The target is the bacterial NADP-dependent L-serine/L-allo-threonine dehydrogenase YdfG.

Target sequence: MEPNRIKGKIAFISGASSGIGKAVAEKLAQMGVNLILCARRAEVLAELKAQLEKEHAVEVIILAFDVRNYQEVAKNIQSLPEKWQQIDILINNAGLAIGLQPLHTYAIEDADQMIDTNIKGFTYIANSVIPLMLATDKVGTIVNIGSVAGEIAYPNGSIYCATKFAVRALSDAMRIELMDKKLKVTTVKPGLVETNFSKVRFKGDTEKANNVYKGITPLYAEDIADTIAYIVNLPDKVQITDITVTPLHQADALHVYKFGN

Starting minibinder: SIEEEFEEAYLEFLKMASEILQKLSKEGLTPEELEEIAEMYEELFELYNEMRKKFAGDDEDVDDEIFDALNFMFALLGFIQALIDQAARQ

Computed backbone of the complex, before any changes:
């Protein structure tokens, strides 16, 4: 059993209002980590903050902004109280998937939106947060959320795949650039991850939910969050550079086995 | 409500996806069966595009839960496409 090495630390989580980001926020708060949660919708963040501070002995600050707007990113992060600028953990969780088209027929607005979120937003967060982490002169961990789509491109997903390849490239370069510093850089590459939407909306009817997923077994956001919690809790000398996390029967983006009939 | 409309369409999407996945689980698919599956996939794909436009189009602020579901539908379509391509090579 792993000792808790992260209690009392400060984690910055982008995309914290839902999905993997929310699940990580919940898991790290359970481990006693103080949180900076950023997303676009202040009211959703405020509800999550109230829940986490009620359930756990942690402090939470919320930052409501759009990662696609560099001035908003820089302004909000610069506004953090000095105590909160001592960031130990960065979870850079940018993710927008929209449209499935051949490249030559892709709606440019959809392509731009993915690039602006998955590449530019990712870059803006890293550019604003990493200097604060370096200023602490403490061992820290950067977790960048990639995808199996950043490993193998597939038809109709060209722009999405390109953005996830970019996350991998930026992560690899950043790890080399920080090699003489105390910051670890991990790329987490999820496979198929389902939201809890179906289970909540089926109002606890587990049999109905199971029939919907007959023949597939996706991960949940909590499965990814458990992996991230393990990574950020590693001893100072240990760095995981890359980790791919898929459902049991998914070998990569293009090779899957369907079970159950 | 918008949420109820999305939920109904989402359940339809998942039902169609499940039917396609069930058909793909059969060993030794014939060319005719693969063509049927491809047609079903095209319908599923169009349902996704319609839902994305209706519930997340025009840069409207969408509920995070709906946004996450649309992202999962995108991923599931890619997953199904990979299975179809794999079956067609055999």
């Amino acid at each position: 059993m792993e000792p808790n090495r992260i209690k009392g630390k400060i984690a910055f989580i982008s995309g914290a209002s839902s999905g993997i980001g929310k699940a990580v926020a919940e898991k790290l708060a359970q481990m006693g980590v103080n949180l900076i949660l950023c997303a676009r919708r202040a009211e959703v963040l405020a509800e999550l903050k109230a829940q986490l501070e009620k359930e756990h002995a942690v402090e939470v600050i919320i930052l409501a902004f759009d990662v696609r707007n560099y001035q908003e990113v820089a302004k909000n992060i610069q506004s953090l109280p000095e105590k909160w600028q001592q960031i130990d953990i960065l979870i850079n969780n940018a993710g927008l998937a929209i449209g499935l088209q051949p490249l030559h027929t892709y709606a440019i607005e959809d392509a731009d939106q993915m690039i602006d979120t998955n590449i530019k937003g990712f870059t803006y967060i890293a550019n604003s947060v990493i200097p604060l982490m370096l200023a602490t002169d403490k061992v820290g961990t950067i977790v960048n959320i990639g995808s199996v789509a950043g490993e193998i491109a597939y038809p109709n997903g060209s722009i999405y795949c390109a953005t996830k390849f970019a996350v991998r490239a930026l992560s690899d370069a950043m790890r080399i650039e920080l090699m003489d510093k105390k910051l670890k850089v991990t790329t987490v590459k999820p496979g198929l991850v389902e939201t809890n939407f179906s289970k909540v909306r089926f109002k606890g009817d587990t049999e109905k939910a199971n029939n919907v997923y007959k023949g597939i077994t996706p991960l949940y956001a909590e499965d990814i969050a458990d992996t991230i919690a393990y990574i950020v809790n590693l001893p100072d000398k240990v760095q995981i550079t890359d980790i791919t996390v898929t459902p049991l029967h998914q070998a990569d983006a293009l090779h899957v086995y369907k079970f159950g009939n | 409500s918008i949420e109820e409309e999305f939920e109904e369409a989402y359940l339809e999407f998942l039902k169609m996806a499940s039917e396609i996945l069930q058909k793909l689980s059969k060993e030794g698919l014939t060319p005719e069966e693969l063509e049927e599956i491809a047609e079903m996939y095209e319908e599923l794909f169009e349902l996704y595009n319609e839902m994305r436009k209706k519930f997340a189009g025009d840069d409207e602020d969408v509920d995070d839960e709906i946004f996450d579901a649309l992202n999962f539908m995108f991923a599931l379509l890619g997953f199904i496409q990979a299975l179809i391509d794999q079956a067609a090579r055999q």

All structures and binding effects here come from computation, not from experiment.

What happens if we mutate G to I at position 78, in the binder's third helix? Binding is predicted to improve. Glycine only grazes target Y154, whereas isoleucine rests against both Y154 and target L100, probably filling a hydrophobic gap. This design becomes the template, the best so far, on which we build.

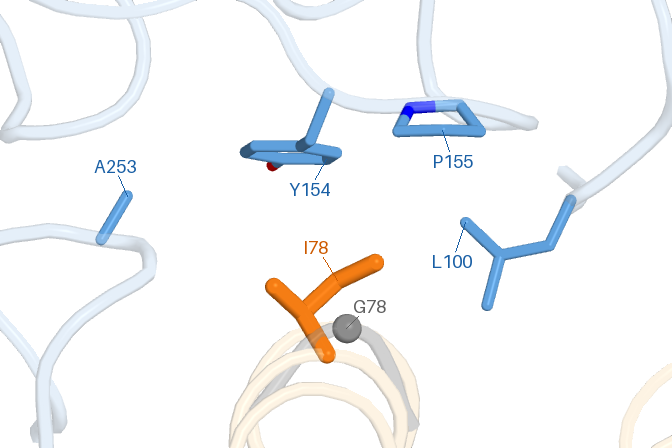
G to I at position 78, with the old residue gray, the new one orange, and target residues including L100 and Y154 blue. Only one of the repeated predictions is pictured each time, with dashes for its possible hydrogen bonds; the text counts only contacts that most of the models share.

What about E to A at position 7, in the first helix? No real change in binding is predicted, so the template stays. Both side chains touch target F197, which suggests that this contact does not need the carboxylate.

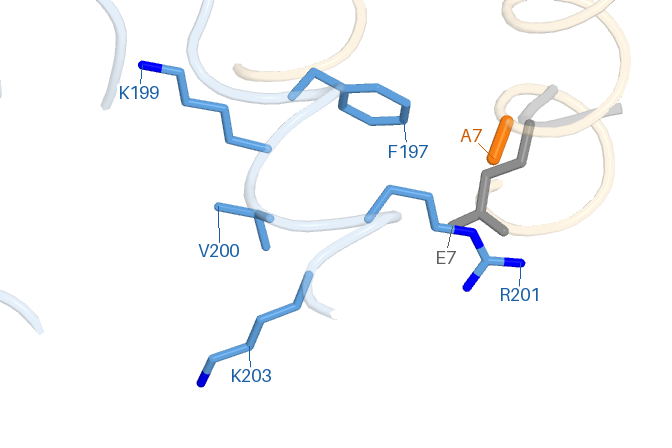
E to A at position 7, with target F197 and R201.

How does E to W at position 65, in the third helix, fare? It is expected neither to help nor to hurt, and is dropped. Glutamate skims target F197, while tryptophan lies against target R201. Aromatic rings often pair well with arginine, but binder S25 also loses its hydrogen bond to target K258, perhaps offsetting any gain.

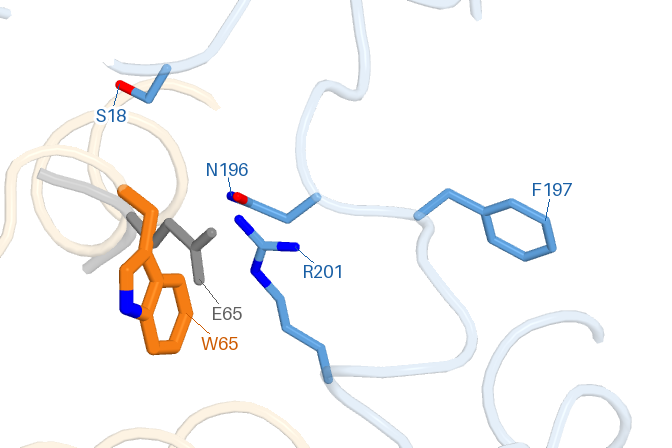
E to W at position 65, with target F197 and R201.

What does D to P at position 59, in a binder loop, do? Predicted binding holds level, and the template keeps aspartate. Salt bridges to target R40 and R68 give way to a backbone hydrogen bond with R40. Proline may repay the lost charge pairing by stiffening the loop.

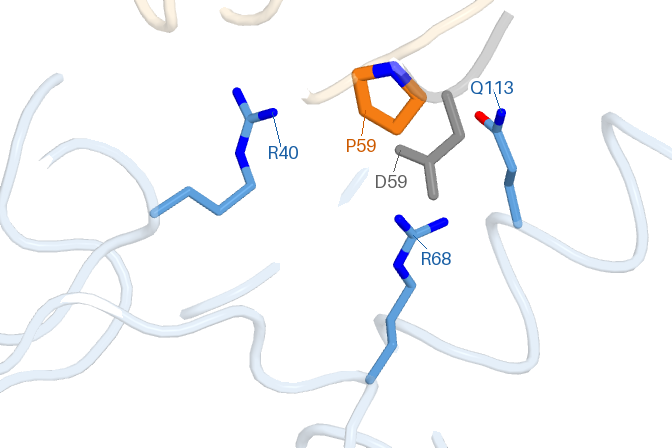
D to P at position 59, with target R40 and R68.

Suppose one step changes all three helices: F to L at position 6, F to V at position 45 and L to W at position 76? The set is predicted to impair binding and is discarded. Leucine still meets target F197, and tryptophan reaches target L192 and I216, where its predecessor only brushed L192. Valine, however, scarcely reaches target L100, whereas phenylalanine covered both L100 and N156. Lost packing there or crowding by tryptophan could be responsible, but this step cannot separate them.

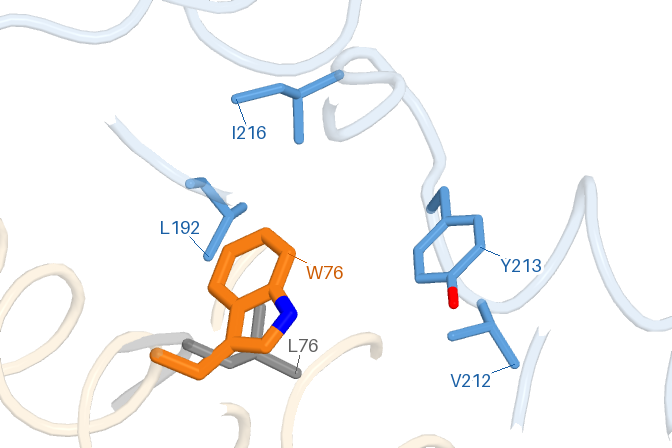
L to W at position 76, with target L192 and I216.

And if the third helix takes A to S at position 69, I to M at position 78 and F to V at position 79? Together they are predicted to destabilize the complex, so none is kept. Serine loses alanine's faint touch on target T195, and methionine retains isoleucine's partners. Valine holds target L192 and V256 but gives up I216 and Q250. Removing the large ring is a plausible cause, though it is not tested alone.

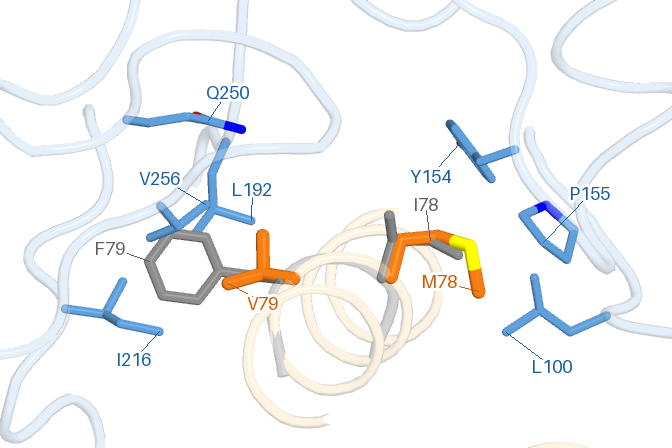
F to V at position 79 and I to M at position 78, with target L100, Y154, L192 and V256.

What would you expect from A to H at position 75, also in the third helix? This mutation is predicted to stabilize the complex, and it enters the template. Alanine hardly reaches target L192, while histidine settles against target Y160. Contact between the rings may outweigh the packing that binder D68 loses with target S18 and T195.

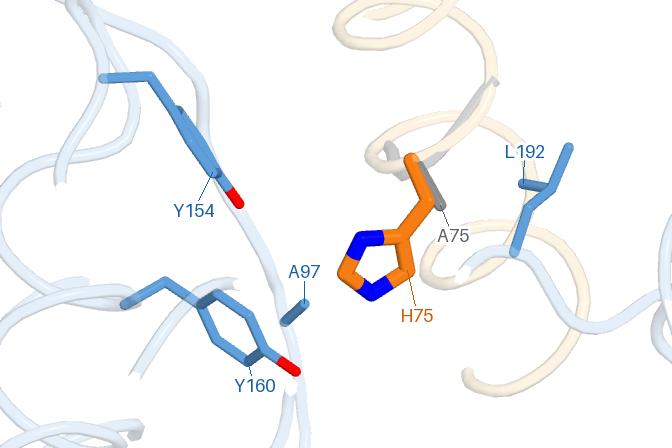
A to H at position 75, with target Y160 and L192.

How about combining K to E at position 15 in the first helix, E to D at position 60 in the loop, and D to M at position 85 in the third helix? Binding is expected to stay much the same, and the template stands. Position 15 has no lasting target partner either way, and the shorter aspartate loses a backbone hydrogen bond to target R40. Methionine finds target P155, while binder Q81 gains hydrogen bonds to target N156 and the P155 backbone. Gains and losses may cancel.

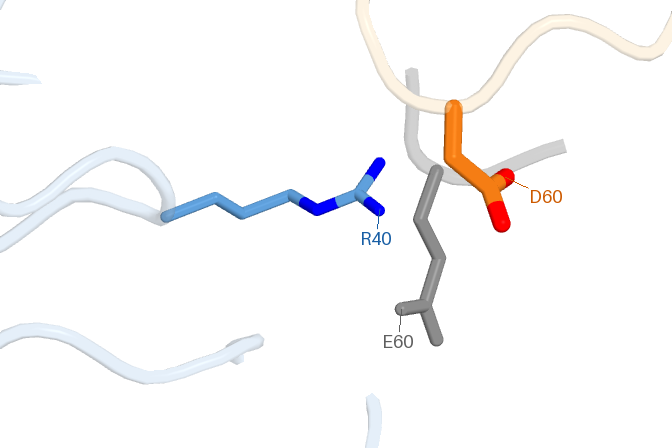
E to D at position 60, with target R40.

Does Q to L at position 22, in the first helix, make a difference? The prediction is neutral, so glutamine stays. It has no stable contact, and leucine merely brushes target N261. A hydrophobic side chain probably earns little with so little surface to bury.

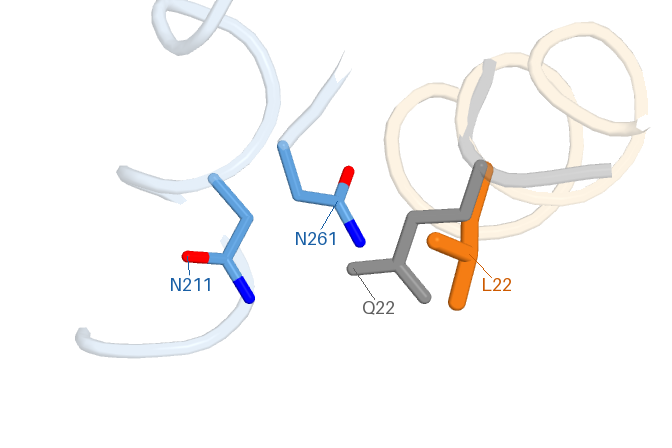
Q to L at position 22, with target N211 and N261.

What does E to D at position 60 do on its own? Modelled binding is essentially unchanged, and the template keeps glutamate. This time both versions of the loop make a backbone hydrogen bond with target R40, so the length of the acidic side chain seems unimportant.

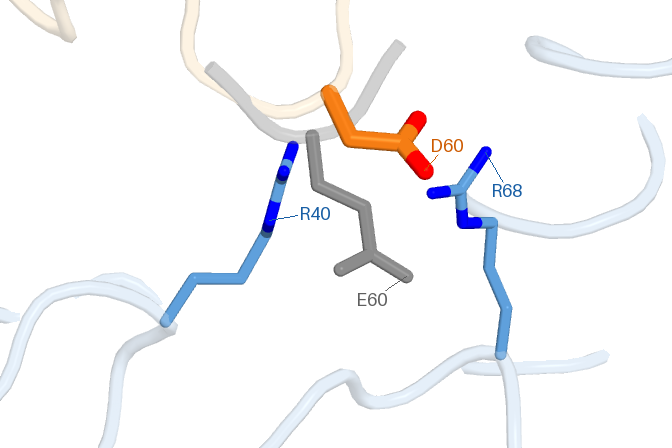
E to D at position 60, with target R40 and R68.

What follows from L to E at position 11 and S to N at position 18, both in the first helix, plus F to Y at position 79? The expected effect is negligible, and the set is not adopted. Position 11 trades a marginal contact with target A209 for one with F202. Position 18 exchanges packing against target V212 for a hydrogen bond to the target K214 backbone. Tyrosine keeps all of phenylalanine's partners, so these look like even trades.

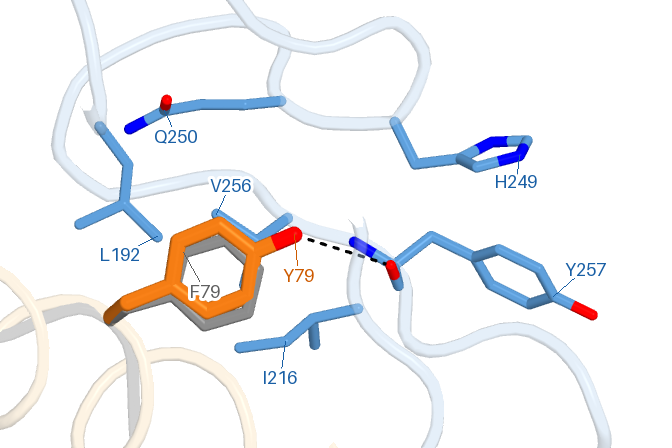
F to Y at position 79, with target L192, I216, Q250 and V256.

What if E to A at position 7 and L to E at position 11 come with F to M at position 45, in the second helix? This step is expected to help, and all three join the template. Position 7 shifts from target F197 to R201, position 11 loses its faint contact with target A209, and methionine keeps target L100 but not N156. Nearby, binder N49 gains a hydrogen bond to the target L100 backbone.

Flexible methionine may let the second helix sit better. Yet although the other two mutations appeared in neutral steps, methionine is never tested alone, so the credit belongs to the group.

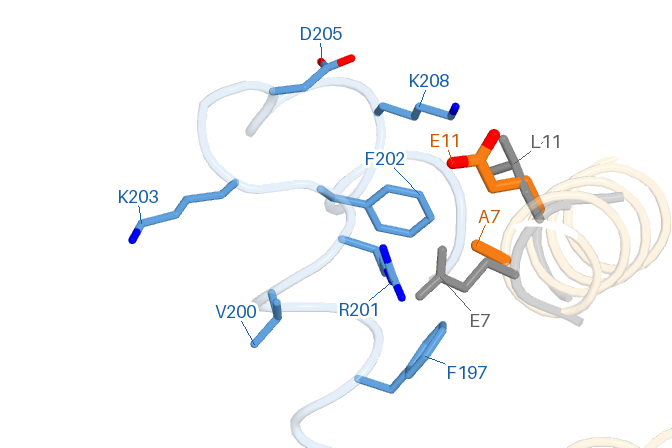
E to A at position 7 and L to E at position 11, with target F197, R201 and F202.

Now, how does F to Y at position 72, in the third helix, turn out? Predicted binding hardly moves, so phenylalanine remains. Either ring lies along target L192 through T195 and against Y213, and tyrosine adds a hydrogen bond to Y213. That bond may only repay the cost of taking the hydroxyl out of water.

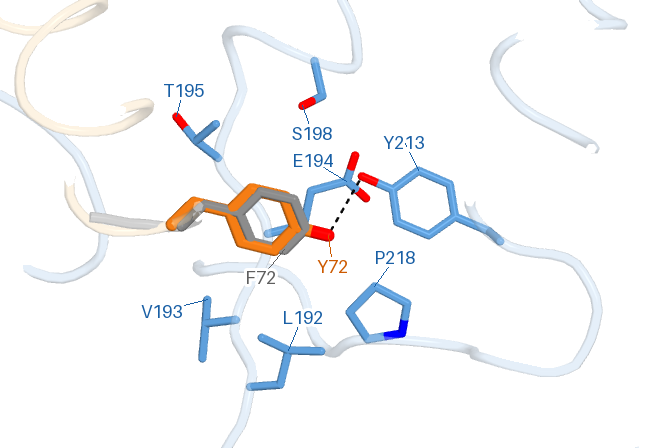
F to Y at position 72, with target L192 through T195 and Y213.

What comes of L to A at position 77, further along that helix? It is predicted to improve binding, and the template takes it. Alanine still touches target L100, as leucine did. Meanwhile binder M45 reaches target N156, binder F74 reaches target G157, and binder Q81 hydrogen-bonds to the target P155 backbone. The smaller side chain probably lets its neighbors move closer to this target loop.

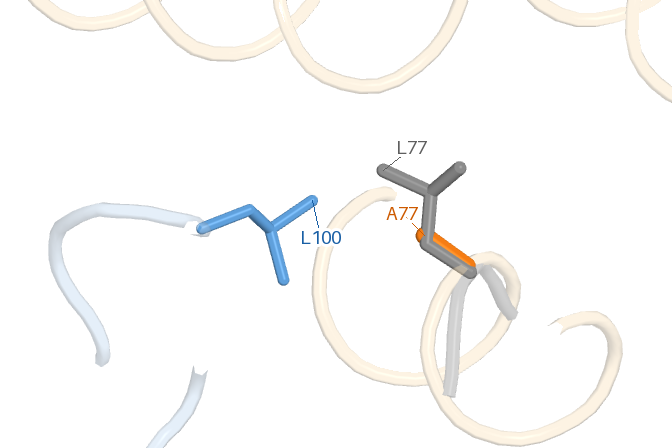
L to A at position 77, with target L100.

How does F to Y at position 79 behave by itself? The complex is predicted to be about as stable as before, and the template is unchanged. Both rings contact target L192, I216, Q250 and V256, and tyrosine adds a hydrogen bond to the target Y257 backbone. The ring appears to supply what matters.

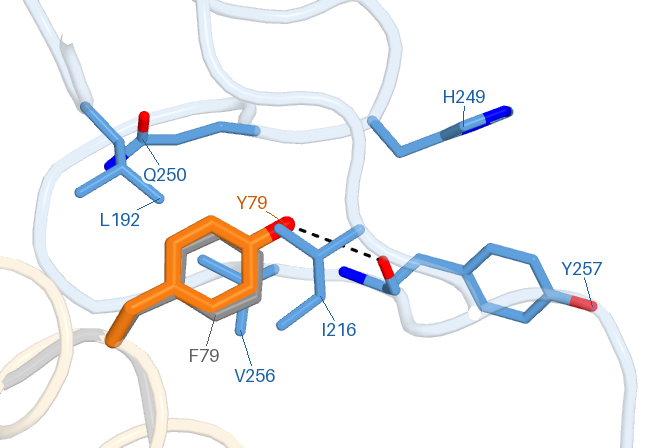
F to Y at position 79, with target L192, I216, V256 and Y257.

What does F to Y at position 72 do now that the template carries A77? Again the prediction is neutral, and the mutation is left out. Tyrosine hydrogen-bonds to target Y213 and keeps most of the packing, but lacks phenylalanine's contact with target P218.

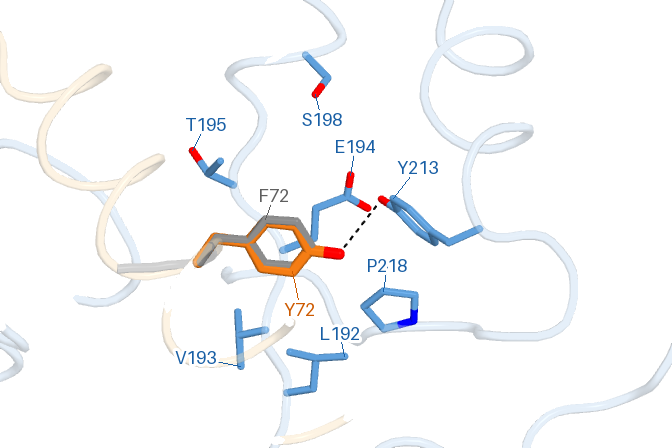
F to Y at position 72, with target L192, Y213 and P218.

And S to N at position 18 of the binder, alone? It is expected to leave binding about where it was, so serine stays. Serine now hydrogen-bonds to the backbone of target V212, and asparagine bonds to that of target K214 instead, apparently an equal exchange.

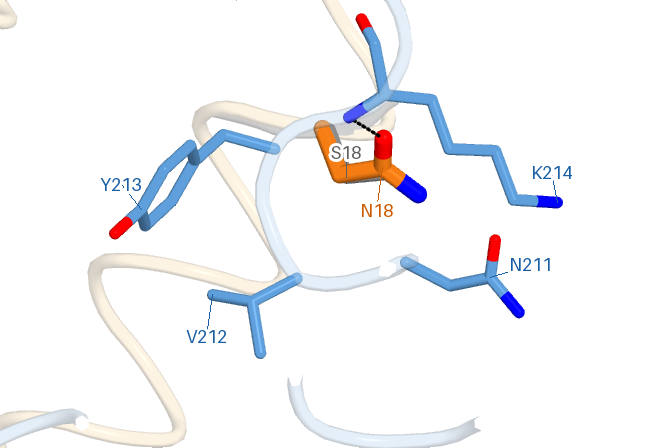
S to N at position 18, with target V212 and K214.

The best design is therefore the template carrying A7, E11, M45, H75, A77 and I78, and it is predicted to bind far better than the start.

Final sequence: SIEEEFAEAYEEFLKMASEILQKLSKEGLTPEELEEIAEMYEELMELYNEMRKKFAGDDEDVDDEIFDALNFMFHLAIFIQALIDQAARQ

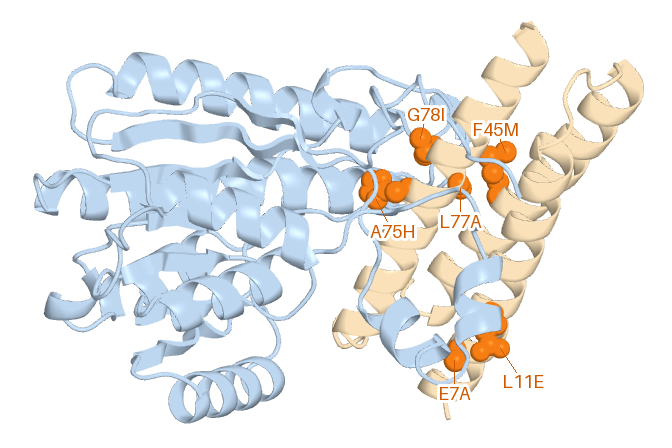
The whole final complex, with the target pale blue, the binder pale orange and the side chains that differ from the start as orange spheres.

So what does this target want from a binder? In the models, the third helix carries most of the interface. Binder F72 and F79 cover the surface around target L192, while binder F74, H75 and I78 meet the patch formed by target L100, Y154 and Y160. Binder D64, D68 and N71 supply hydrogen bonds, though these, like F74, are never varied. The first helix adds support, including a salt bridge from binder E11 to target R201 in the final model.

The predictions favor aromatic rings at binder positions 72 and 79, histidine at 75, a substantial hydrophobic side chain at 78 and a small one at 77, and methionine at 45 together with A7 and E11. They give no clear reward for extra hydroxyls on those aromatic rings or for the loop mutations tried. They argue against glycine at 78 and leucine at 77 and, less certainly because the mutations came in groups, against valine at 45 or 79 and tryptophan at 76.